User: The target is a Retrotransposon Copia-like N-terminal domain-containing protein from Poales.

Target sequence: MAGSSSSASGIASMLTHPVSEKLAKNNHATWKAQVVATMRGARLEGYLTGKATAPAAELDGKDGDKGVKVVNPAYDDWLASDQQVLSFLLASVSKEVLTQIATKTTAVDAWRTIETMFSSQKRARAVNTRLALSTTHKGI

Starting nanobody, numbered sequentially: EVQLQASGGGLVQAGGSLRLSCAASRSLSRFGNAGWYRQAPGKQRELVASINVNDFEIYPDSVKGRFAISRDNAENTVYLQMNSLKPEDTAVYYCNTKRPSGEDFWGQGTQVTVSS

Modelled complex:
């Protein structure tokens, strides 16, 4: 993500090109295609895949400065981008899905939770219950 | 790490209002989100409101329209405005913040009791 007008342009694109329908039971493939296309266009897909890894939030101070921690600016940059992708995901899902990802703190964790919820076609629902668990019992 | 101090609980009649405060010892803008949870006796802790660094707010249906979360970054404080309180809102309320790594930080609870 470039630090100047490119970042603002990518954010504006996310805000002006919402998904056509919020994620619900029967539209995951269409929703996913739109989300992935939007993230690629903004060069933010790494936050969905996890390839955009978080740097350390703090660094050790200068050599010999025991116990002193300093702020890592790269973490702040990473957090801003990750949280924008996360906010996009949160705004793009139905209330039913939102309750399942409300406590996720990163875009990749929210994304993985969504993908687990909608992978039931590859696994019988009775067999799949264990892998799709949340703190609430979502039923089948 | 971060210390969270929740305050503002108390006894209130149904229909009344309370405002909870959660003061943090460090900047909340460097955590992924901040939120309020509650736990009534014999029940699991449940999310009441969440706000992230981009001010995206989440509420369960049980409180939506009655509760509002807000953040004051200058004071390092998260608030929960609770209006139209019902006896069902009686619980210990906890504030929380999370790092992107998933690490949770919790404040002490503050009791909210809504009398009928």
């Amino acid at each position: 993500m470039a630090g100047s007008s490119s970042s603002a342009s990518g954010i504006a694109s996310m805000l002006t090109h919402p998904v056509s329908e919020k994620l619900a039971k029967n539209n995951h493939a269409t929703w996913k295609a739109q989300v992935v296309a939007t993230m690629r266009g903004a060069r933010l897909e790494g936050y969905l895949t996890g390839k955009a890894t978080a740097p350390a939030a703090e660094l050790d101070g200068k050599d010999g400065d025991k116990g002193v921690k300093v702020v890592n600016p790269a973490y702040d940059d990473w957090l801003a981008s990750d949280q924008q992708v996360l906010s996009f995901l949160l705004a793009s899902v139905s209330k039913e899905v939102l309750t399942q990802i409300a406590t996720k703190t990163t875009a990749v964790d929210a994304w993985r939770t969504i993908e687990t919820m909608f992978s039931s076609q590859k696994r019988a629902r009775a067999v799949n219950t264990r892998l799709a668990l949340s703190t609430t019992h979502k039923g089948i | 790490e971060v210390q969270l101090q929740a305050s503002g609980g108390g006894l209130v009649q149904a229909g009344g209002s309370l405002r909870l405060s959660c003061a943090a010892s460090r900047s909340l803008s460097r955590f992924g989100n901040a939120g309020w949870y509650r736990q009534a006796p014999g029940k699991q802790r449940e999310l009441v409101a969440s706000i992230n660094v981009n001010d995206f707010e989440i509420y369960p249906d049980s409180v939506k329209g009655r509760f509002a979360i807000s953040r004051d970054n200058a004071e390092n404080t998260v608030y929960l405005q609770m209006n139209s309180l019902k006896p069902e809102d009686t619980a210990v309320y906890y504030c929380n913040t999370k790092r992107p790594s998933g690490e949770d930080f919790w404040g002490q609870g503050t009791q909210v009791t809504v009398s009928s």

Expert: All structures and outcomes here come from computer prediction, not laboratory measurement.

User: The first step combines N54D, F56N and I58M in CDR2. Binder Asn54 hydrogen-bonds to the backbone of target Gln83, Phe56 rests on target Leu90 and Ala91, and Ile58 meets target Leu90, Leu98 and Ala102. Can this variant out-bind the starting design?

Expert: No, it is predicted to fall far short, with no reliable placement on the target. Putting polar groups beside a hydrophobic patch may be responsible, but the three mutations cannot be separated. The starting design remains the template.

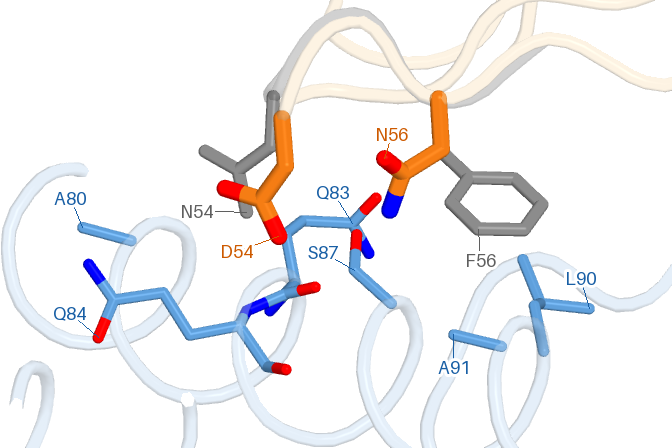
N54D and F56N overlaid on the earlier pose near target Gln83, Leu90 and Ala91, with old side chains gray, new ones orange and target residues blue. These views use one predicted model apiece and draw its polar contacts as dashes; the text counts only contacts that most of the models share.

User: Binder Arg99, in CDR3, hydrogen-bonds to target Thr105 through its own backbone. Does R99L weaken or strengthen the grip?

Expert: Neither, the predicted grip is essentially unchanged, so the template stays. Leucine keeps that bond, which probably needs no particular side chain. Binder Asn33 gains a hydrogen bond to target Lys104's backbone, while binder Pro100 loses one to Thr105.

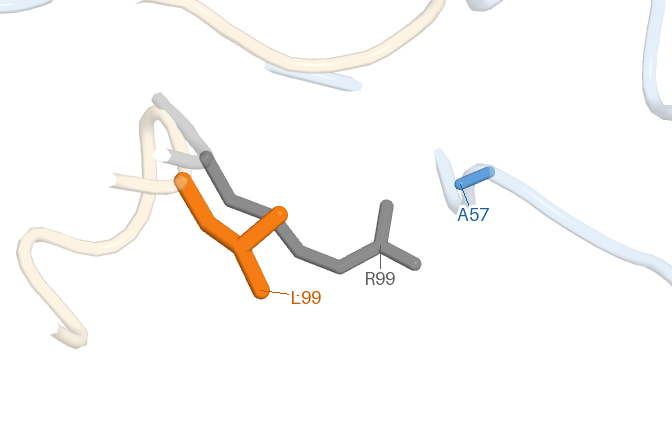
R99L, shown with target Ala57.

User: Binder Asn52, in CDR2, hydrogen-bonds to target Ser87. Does N52D give better affinity than the template has?

Expert: No, predicted affinity is far poorer, and the mutation is dropped. No dependable pose emerges. Aspartate is about the same size as asparagine, so the likely trouble is a negative charge close to the target's hydrophobic Leu90.

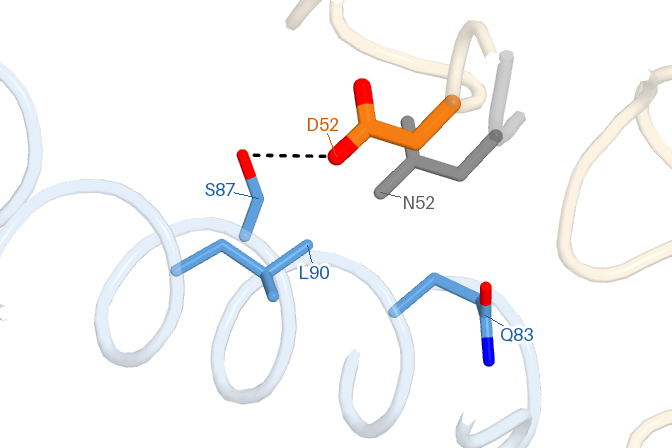
N52D beside target Gln83, Ser87 and Leu90.

User: Binder Asn33, in CDR1, only grazes the target loop from Ala102 to Thr105. Would N33L set binding back?

Expert: No, it is a predicted advance and becomes the template. Leucine settles against target Thr103 and Thr105, whose methyl groups plausibly suit a nonpolar neighbour. Binder Arg30 trades a backbone hydrogen bond with target Tyr75 for a bond to Asn72's backbone, and binder Arg26 loses its salt bridge with target Glu58.

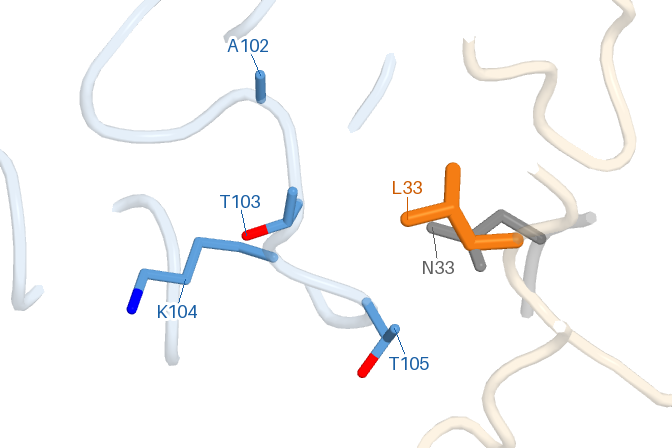
N33L against the target loop from Ala102 to Thr105.

User: Binder Asn54 still hydrogen-bonds to the backbone of target Gln83. Can N54A out-bind the template?

Expert: Yes, it is predicted to, and it is carried forward. Alanine gives up the bond and simply nestles against Gln83. A small side chain may fit this helix face more easily, without the cost of stripping water from an amide.

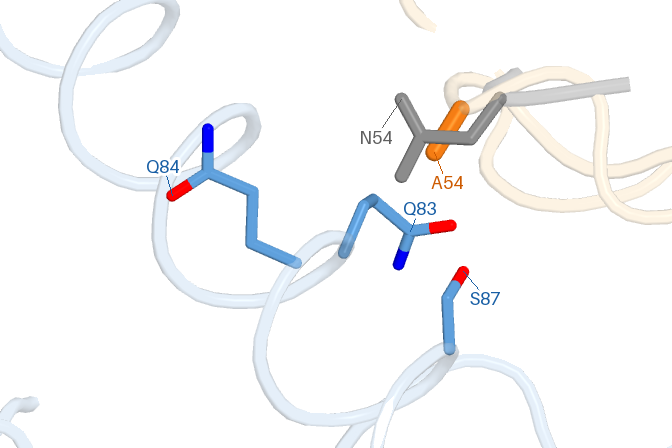
N54A beside target Gln83, Gln84 and Ser87.

User: Binder Arg30, in CDR1, forms a salt bridge with target Asp76, bonds to the backbones of Ala57 and Asn72, and lies against Ala57 and Tyr75. Does R30L loosen or tighten the grip?

Expert: It loosens the modelled grip, so arginine stays. Leucine reaches target Glu58 and Val71, and its backbone bonds to Tyr75. That apparently cannot replace a charged group that bonds to several partners at once.

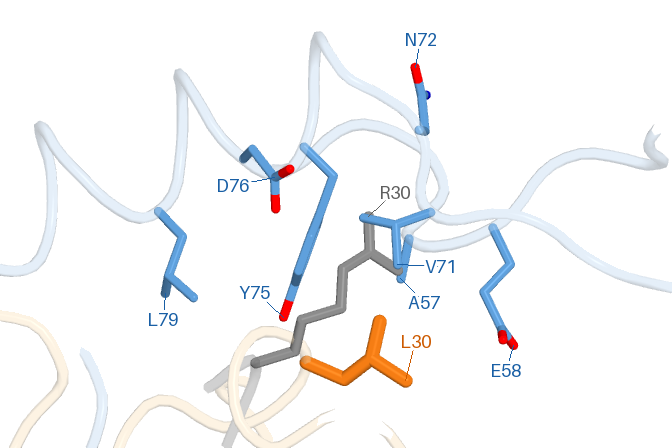
R30L among target Ala57, Glu58, Val71, Asn72, Tyr75 and Asp76.

User: Binder Phe56 covers target Ser87, Leu90 and Ala91. Does F56R improve affinity?

Expert: No, computed affinity is much poorer, and the template is unchanged. The binder finds no trustworthy position. This largely nonpolar helix surface probably suits a flat ring far better than a flexible, charged chain.

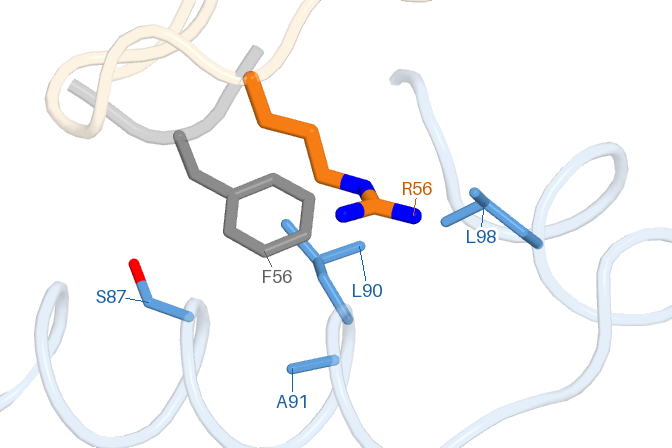
F56R near target Ser87, Leu90, Ala91 and Leu98.

User: Would N52R, replacing the binder asparagine that bonds to target Ser87, be a move backward?

Expert: Yes, predicted binding worsens, and it is set aside. Arginine lies along target Leu86 and Leu90 and bonds to the backbones of Ala102 and Lys104, but the binder shifts. Accommodating a long, charged side chain may cost more than those contacts return.

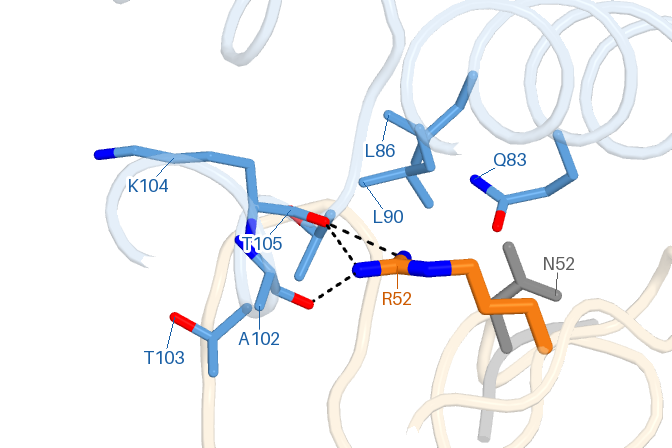
N52R with target Leu86, Leu90, Ala102 and Lys104.

User: F56S puts serine in place of the binder ring lying over target Ser87, Leu90 and Ala91. Can it outdo the template?

Expert: No, it is predicted to fall well short, so Phe56 stays. Serine hardly reaches Leu90. Binder Asn52 also loses its bond to Ser87, and Arg30 loses some of its hold on target Ala57 and Asn72, suggesting that the ring steadies the wider interface.

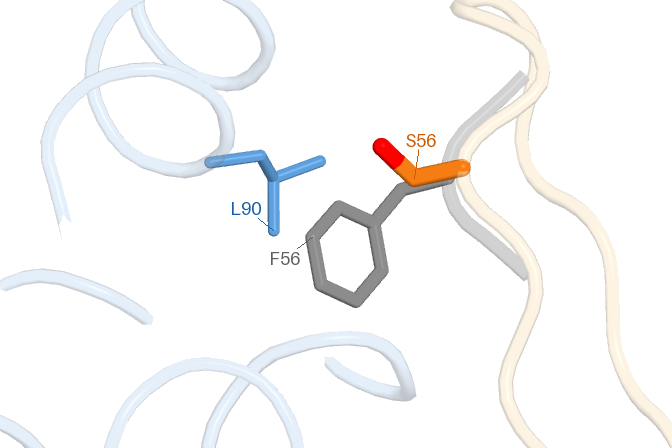
F56S near target Leu90, with the old binder overlaid on the new pose.

User: R30G removes the binder side chain that engages target Ala57, Asn72, Tyr75 and Asp76. Is the grip weaker or stronger?

Expert: Weaker, by prediction, and the template stands. Glycine makes only a backbone hydrogen bond to Tyr75, and the pose moves. Together with the leucine result, this points to arginine's charge and reach as an anchor.

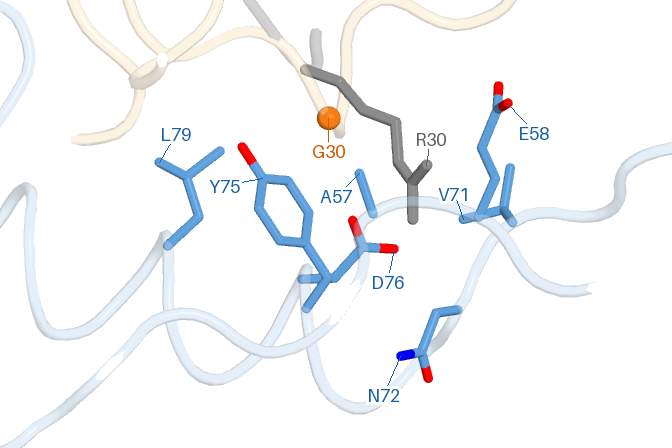
R30G near target Ala57, Asn72, Tyr75 and Asp76.

User: Binder Gly32, in CDR1, just brushes target Gln83. Does G32A give better affinity?

Expert: Yes, predicted affinity is better, and this becomes the template. The added methyl group sits against target Thr105. It probably fills a small gap, and may also stiffen the loop.

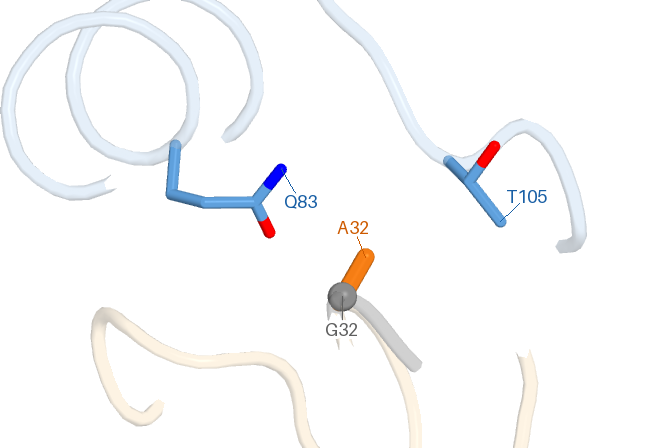
G32A with target Gln83 and Thr105.

User: The next step combines N52F, V53L and R99Y. Binder Asn52 bonds to target Ser87, Val53 leans on target Leu79 and Gln83, and Arg99 now only skims target Thr105. Would this be a setback?

Expert: No, it is a predicted gain, and all three join the template. Phe52 lies against target Leu86 and Leu90, Leu53 keeps valine's partners, and Tyr99 still makes little contact. Binder Arg30 and Pro100 pick up Leu79. Phe56 exchanges Ser87 for Leu98, while Ile58 leaves Leu90. Better coverage of the target's leucines is a plausible reason, though no one mutation can be credited.

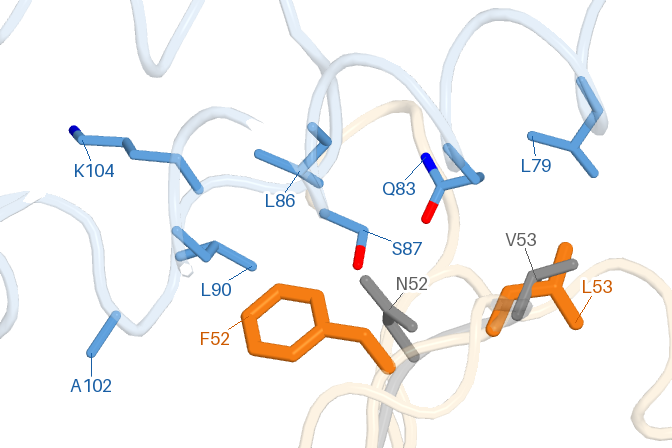
N52F and V53L with target Leu79, Gln83, Leu86, Ser87 and Leu90.

User: Binder Pro100, in CDR3, touches target Leu79 and makes a backbone hydrogen bond to Thr105. Can P100Y beat the template?

Expert: No, the prediction is a tie, and proline stays. Tyrosine keeps the bond and spreads over the target's Ala54, Tyr75, Trp78 and Thr106. Losses may offset this: binder Leu33 leaves Thr103, and Arg30 gives up Asn72 and Leu79, though its backbone bonds to Tyr75 again.

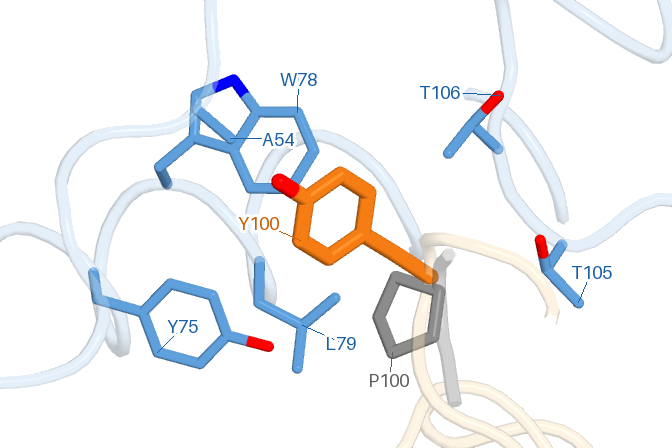
P100Y among target Ala54, Tyr75, Trp78, Leu79, Thr105 and Thr106.

User: Now take L33R, F52Y and F56N. Binder Leu33 contacts target Thr103, Phe52 contacts Leu86 and Leu90, and Phe56 contacts Leu90, Ala91 and Leu98. Do they weaken or strengthen the grip?

Expert: They greatly weaken the predicted grip, and none is kept. The binder relocates: Arg33 forms a salt bridge with target Asp76, Tyr52 hydrogen-bonds to the same residue, and Asn56 lands by Leu79 and Gln83. Together, these more polar side chains seem to abandon the patch around Leu90, and their new bonds do not compensate.

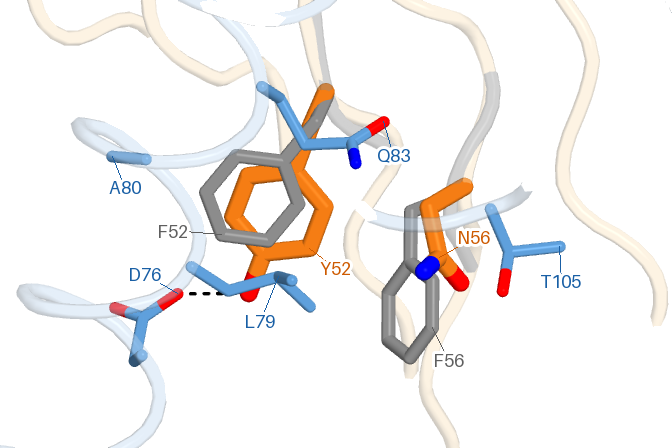
F52Y and F56N near target Asp76, Leu79, Ala80 and Gln83, with the old binder overlaid on the new pose.

User: What about R30L, L33F and F56M? Binder Arg30 holds its network around target Asp76, Leu33 meets Thr103, and Phe56 spans Leu90, Ala91 and Leu98. Is affinity better?

Expert: No, computed affinity is poorer, so the template holds. Leu30 is left with only target Val71. Phe33 keeps Thr103, and Met56 keeps Leu90 and Ala91 but misses Leu98. Binder Arg26 regains its salt bridge with target Glu58. R30L was unfavourable alone and could explain the decline, leaving the other two mutations uncertain.

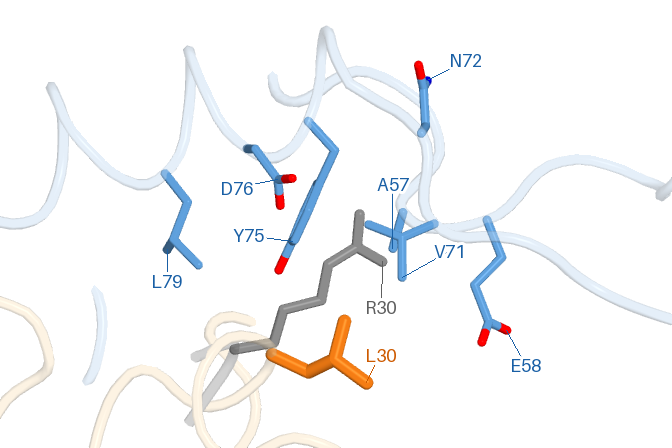
R30L with target Ala57, Val71, Asn72, Tyr75, Asp76 and Leu79.

User: Consider R30M, L33Y and L53I. Binder Arg30 pairs with target Asp76, Leu33 rests on Thr103, and Leu53 on Leu79 and Gln83. Would this lose ground?

Expert: Yes, predicted binding worsens sharply, and the set is discarded. Met30 has no lasting target contact, Tyr33 only grazes Ala102, and binder Phe56 loses Leu98. Ile53 keeps leucine's partners, so the likelier causes lie in CDR1, although none is isolated.

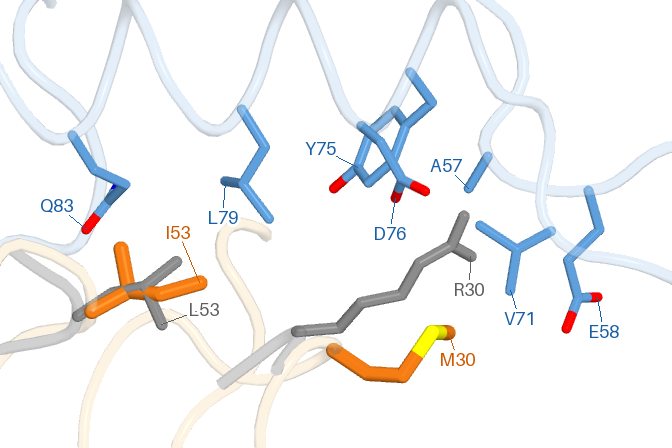
R30M and L53I near target Ala57, Tyr75, Asp76, Leu79 and Gln83.

User: Another step combines L33K, F56L and P100G. Binder Leu33 touches target Thr103, Phe56 covers Leu90, Ala91 and Leu98, and Pro100 meets Leu79 and bonds to Thr105. Can it out-bind the template?

Expert: No, it is predicted to trail far behind and is not adopted. The pose shifts: Lys33 moves to target Thr105, Leu56 retains only Leu90, and Gly100's backbone bonds to Tyr75. Binder Arg26 and Arg30 gain salt bridges with target Glu58, but these apparently cannot make up for less nonpolar contact and perhaps a looser CDR3.

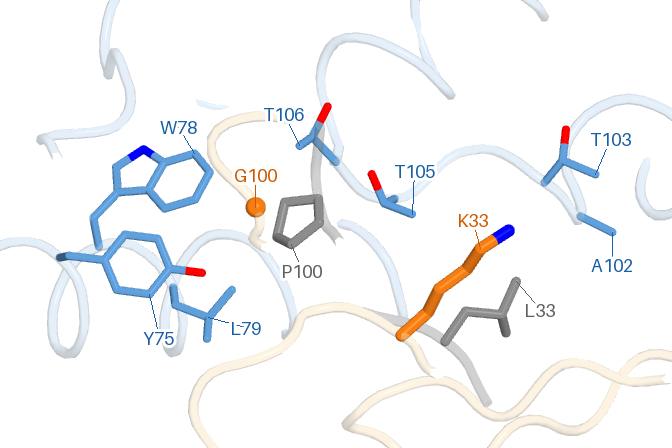
P100G and L33K with target Tyr75, Trp78, Leu79, Thr103 and Thr105.

User: Take R30Q, L53Y and A54P. Binder Arg30 bonds to target Ala57, Asn72 and Asp76, Leu53 lies on Leu79 and Gln83, and binder Ala54 on Gln83 and Gln84. Does the grip weaken or strengthen?

Expert: It weakens greatly in the prediction, so the template stays. Gln30 scarcely reaches target Leu79, Tyr53 swaps Leu79 for Ala80, Pro54 keeps only Gln84, and binder Phe56 loses Leu98. Losing arginine probably contributes, and the ring and proline may also disturb CDR2.

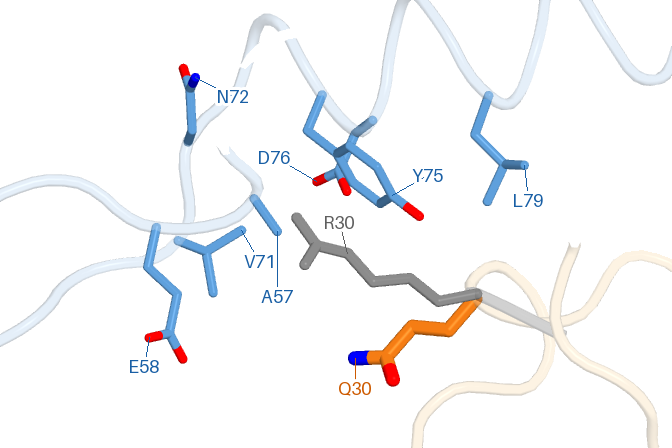
R30Q near target Ala57, Asn72, Tyr75, Asp76 and Leu79.

User: Which design is best overall, and what does this target want from a binder?

Expert: The best carries G32A, N33L, N52F, V53L, N54A and R99Y. It is predicted to bind far better than the start, with a confidently modelled interface.

Final sequence: EVQLQASGGGLVQAGGSLRLSCAASRSLSRFALAGWYRQAPGKQRELVASIFLADFEIYPDSVKGRFAISRDNAENTVYLQMNSLKPEDTAVYYCNTKYPSGEDFWGQGTQVTVSS

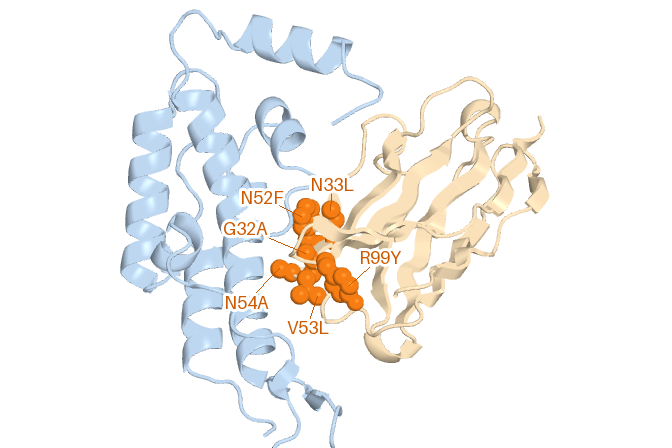
The whole final complex, with the target pale blue, the binder pale orange and side chains that differ from the start as orange spheres.

The predictions favor a nonpolar CDR2 face. Binder Phe52, Phe56 and Ile58 cover target Leu86, Leu90, Ala91, Leu98 and Ala102, while Leu53 and a small Ala54 fit along Leu79, Gln83 and Gln84. The ring at 56 has strong support, whereas Phe52 and Leu53 are supported only as part of a combination.

In CDR1, they favor arginine at 30, pairing with target Asp76 and bonding to nearby backbone, and modest nonpolar side chains at 32 and 33 against target Thr105 and Thr103. Binder Lys98 and Pro100 also meet Thr105, and framework Asp61 pairs with target Lys95, though Lys98 and Asp61 are never varied. Position 99 appears tolerant, and 100 accepts tyrosine without gain.

They disfavor charge at binder position 52, charged or small polar residues at 56, and giving up Arg30. New hydrogen bonds and salt bridges are not expected to pay off when they come at the expense of covering the target's leucines.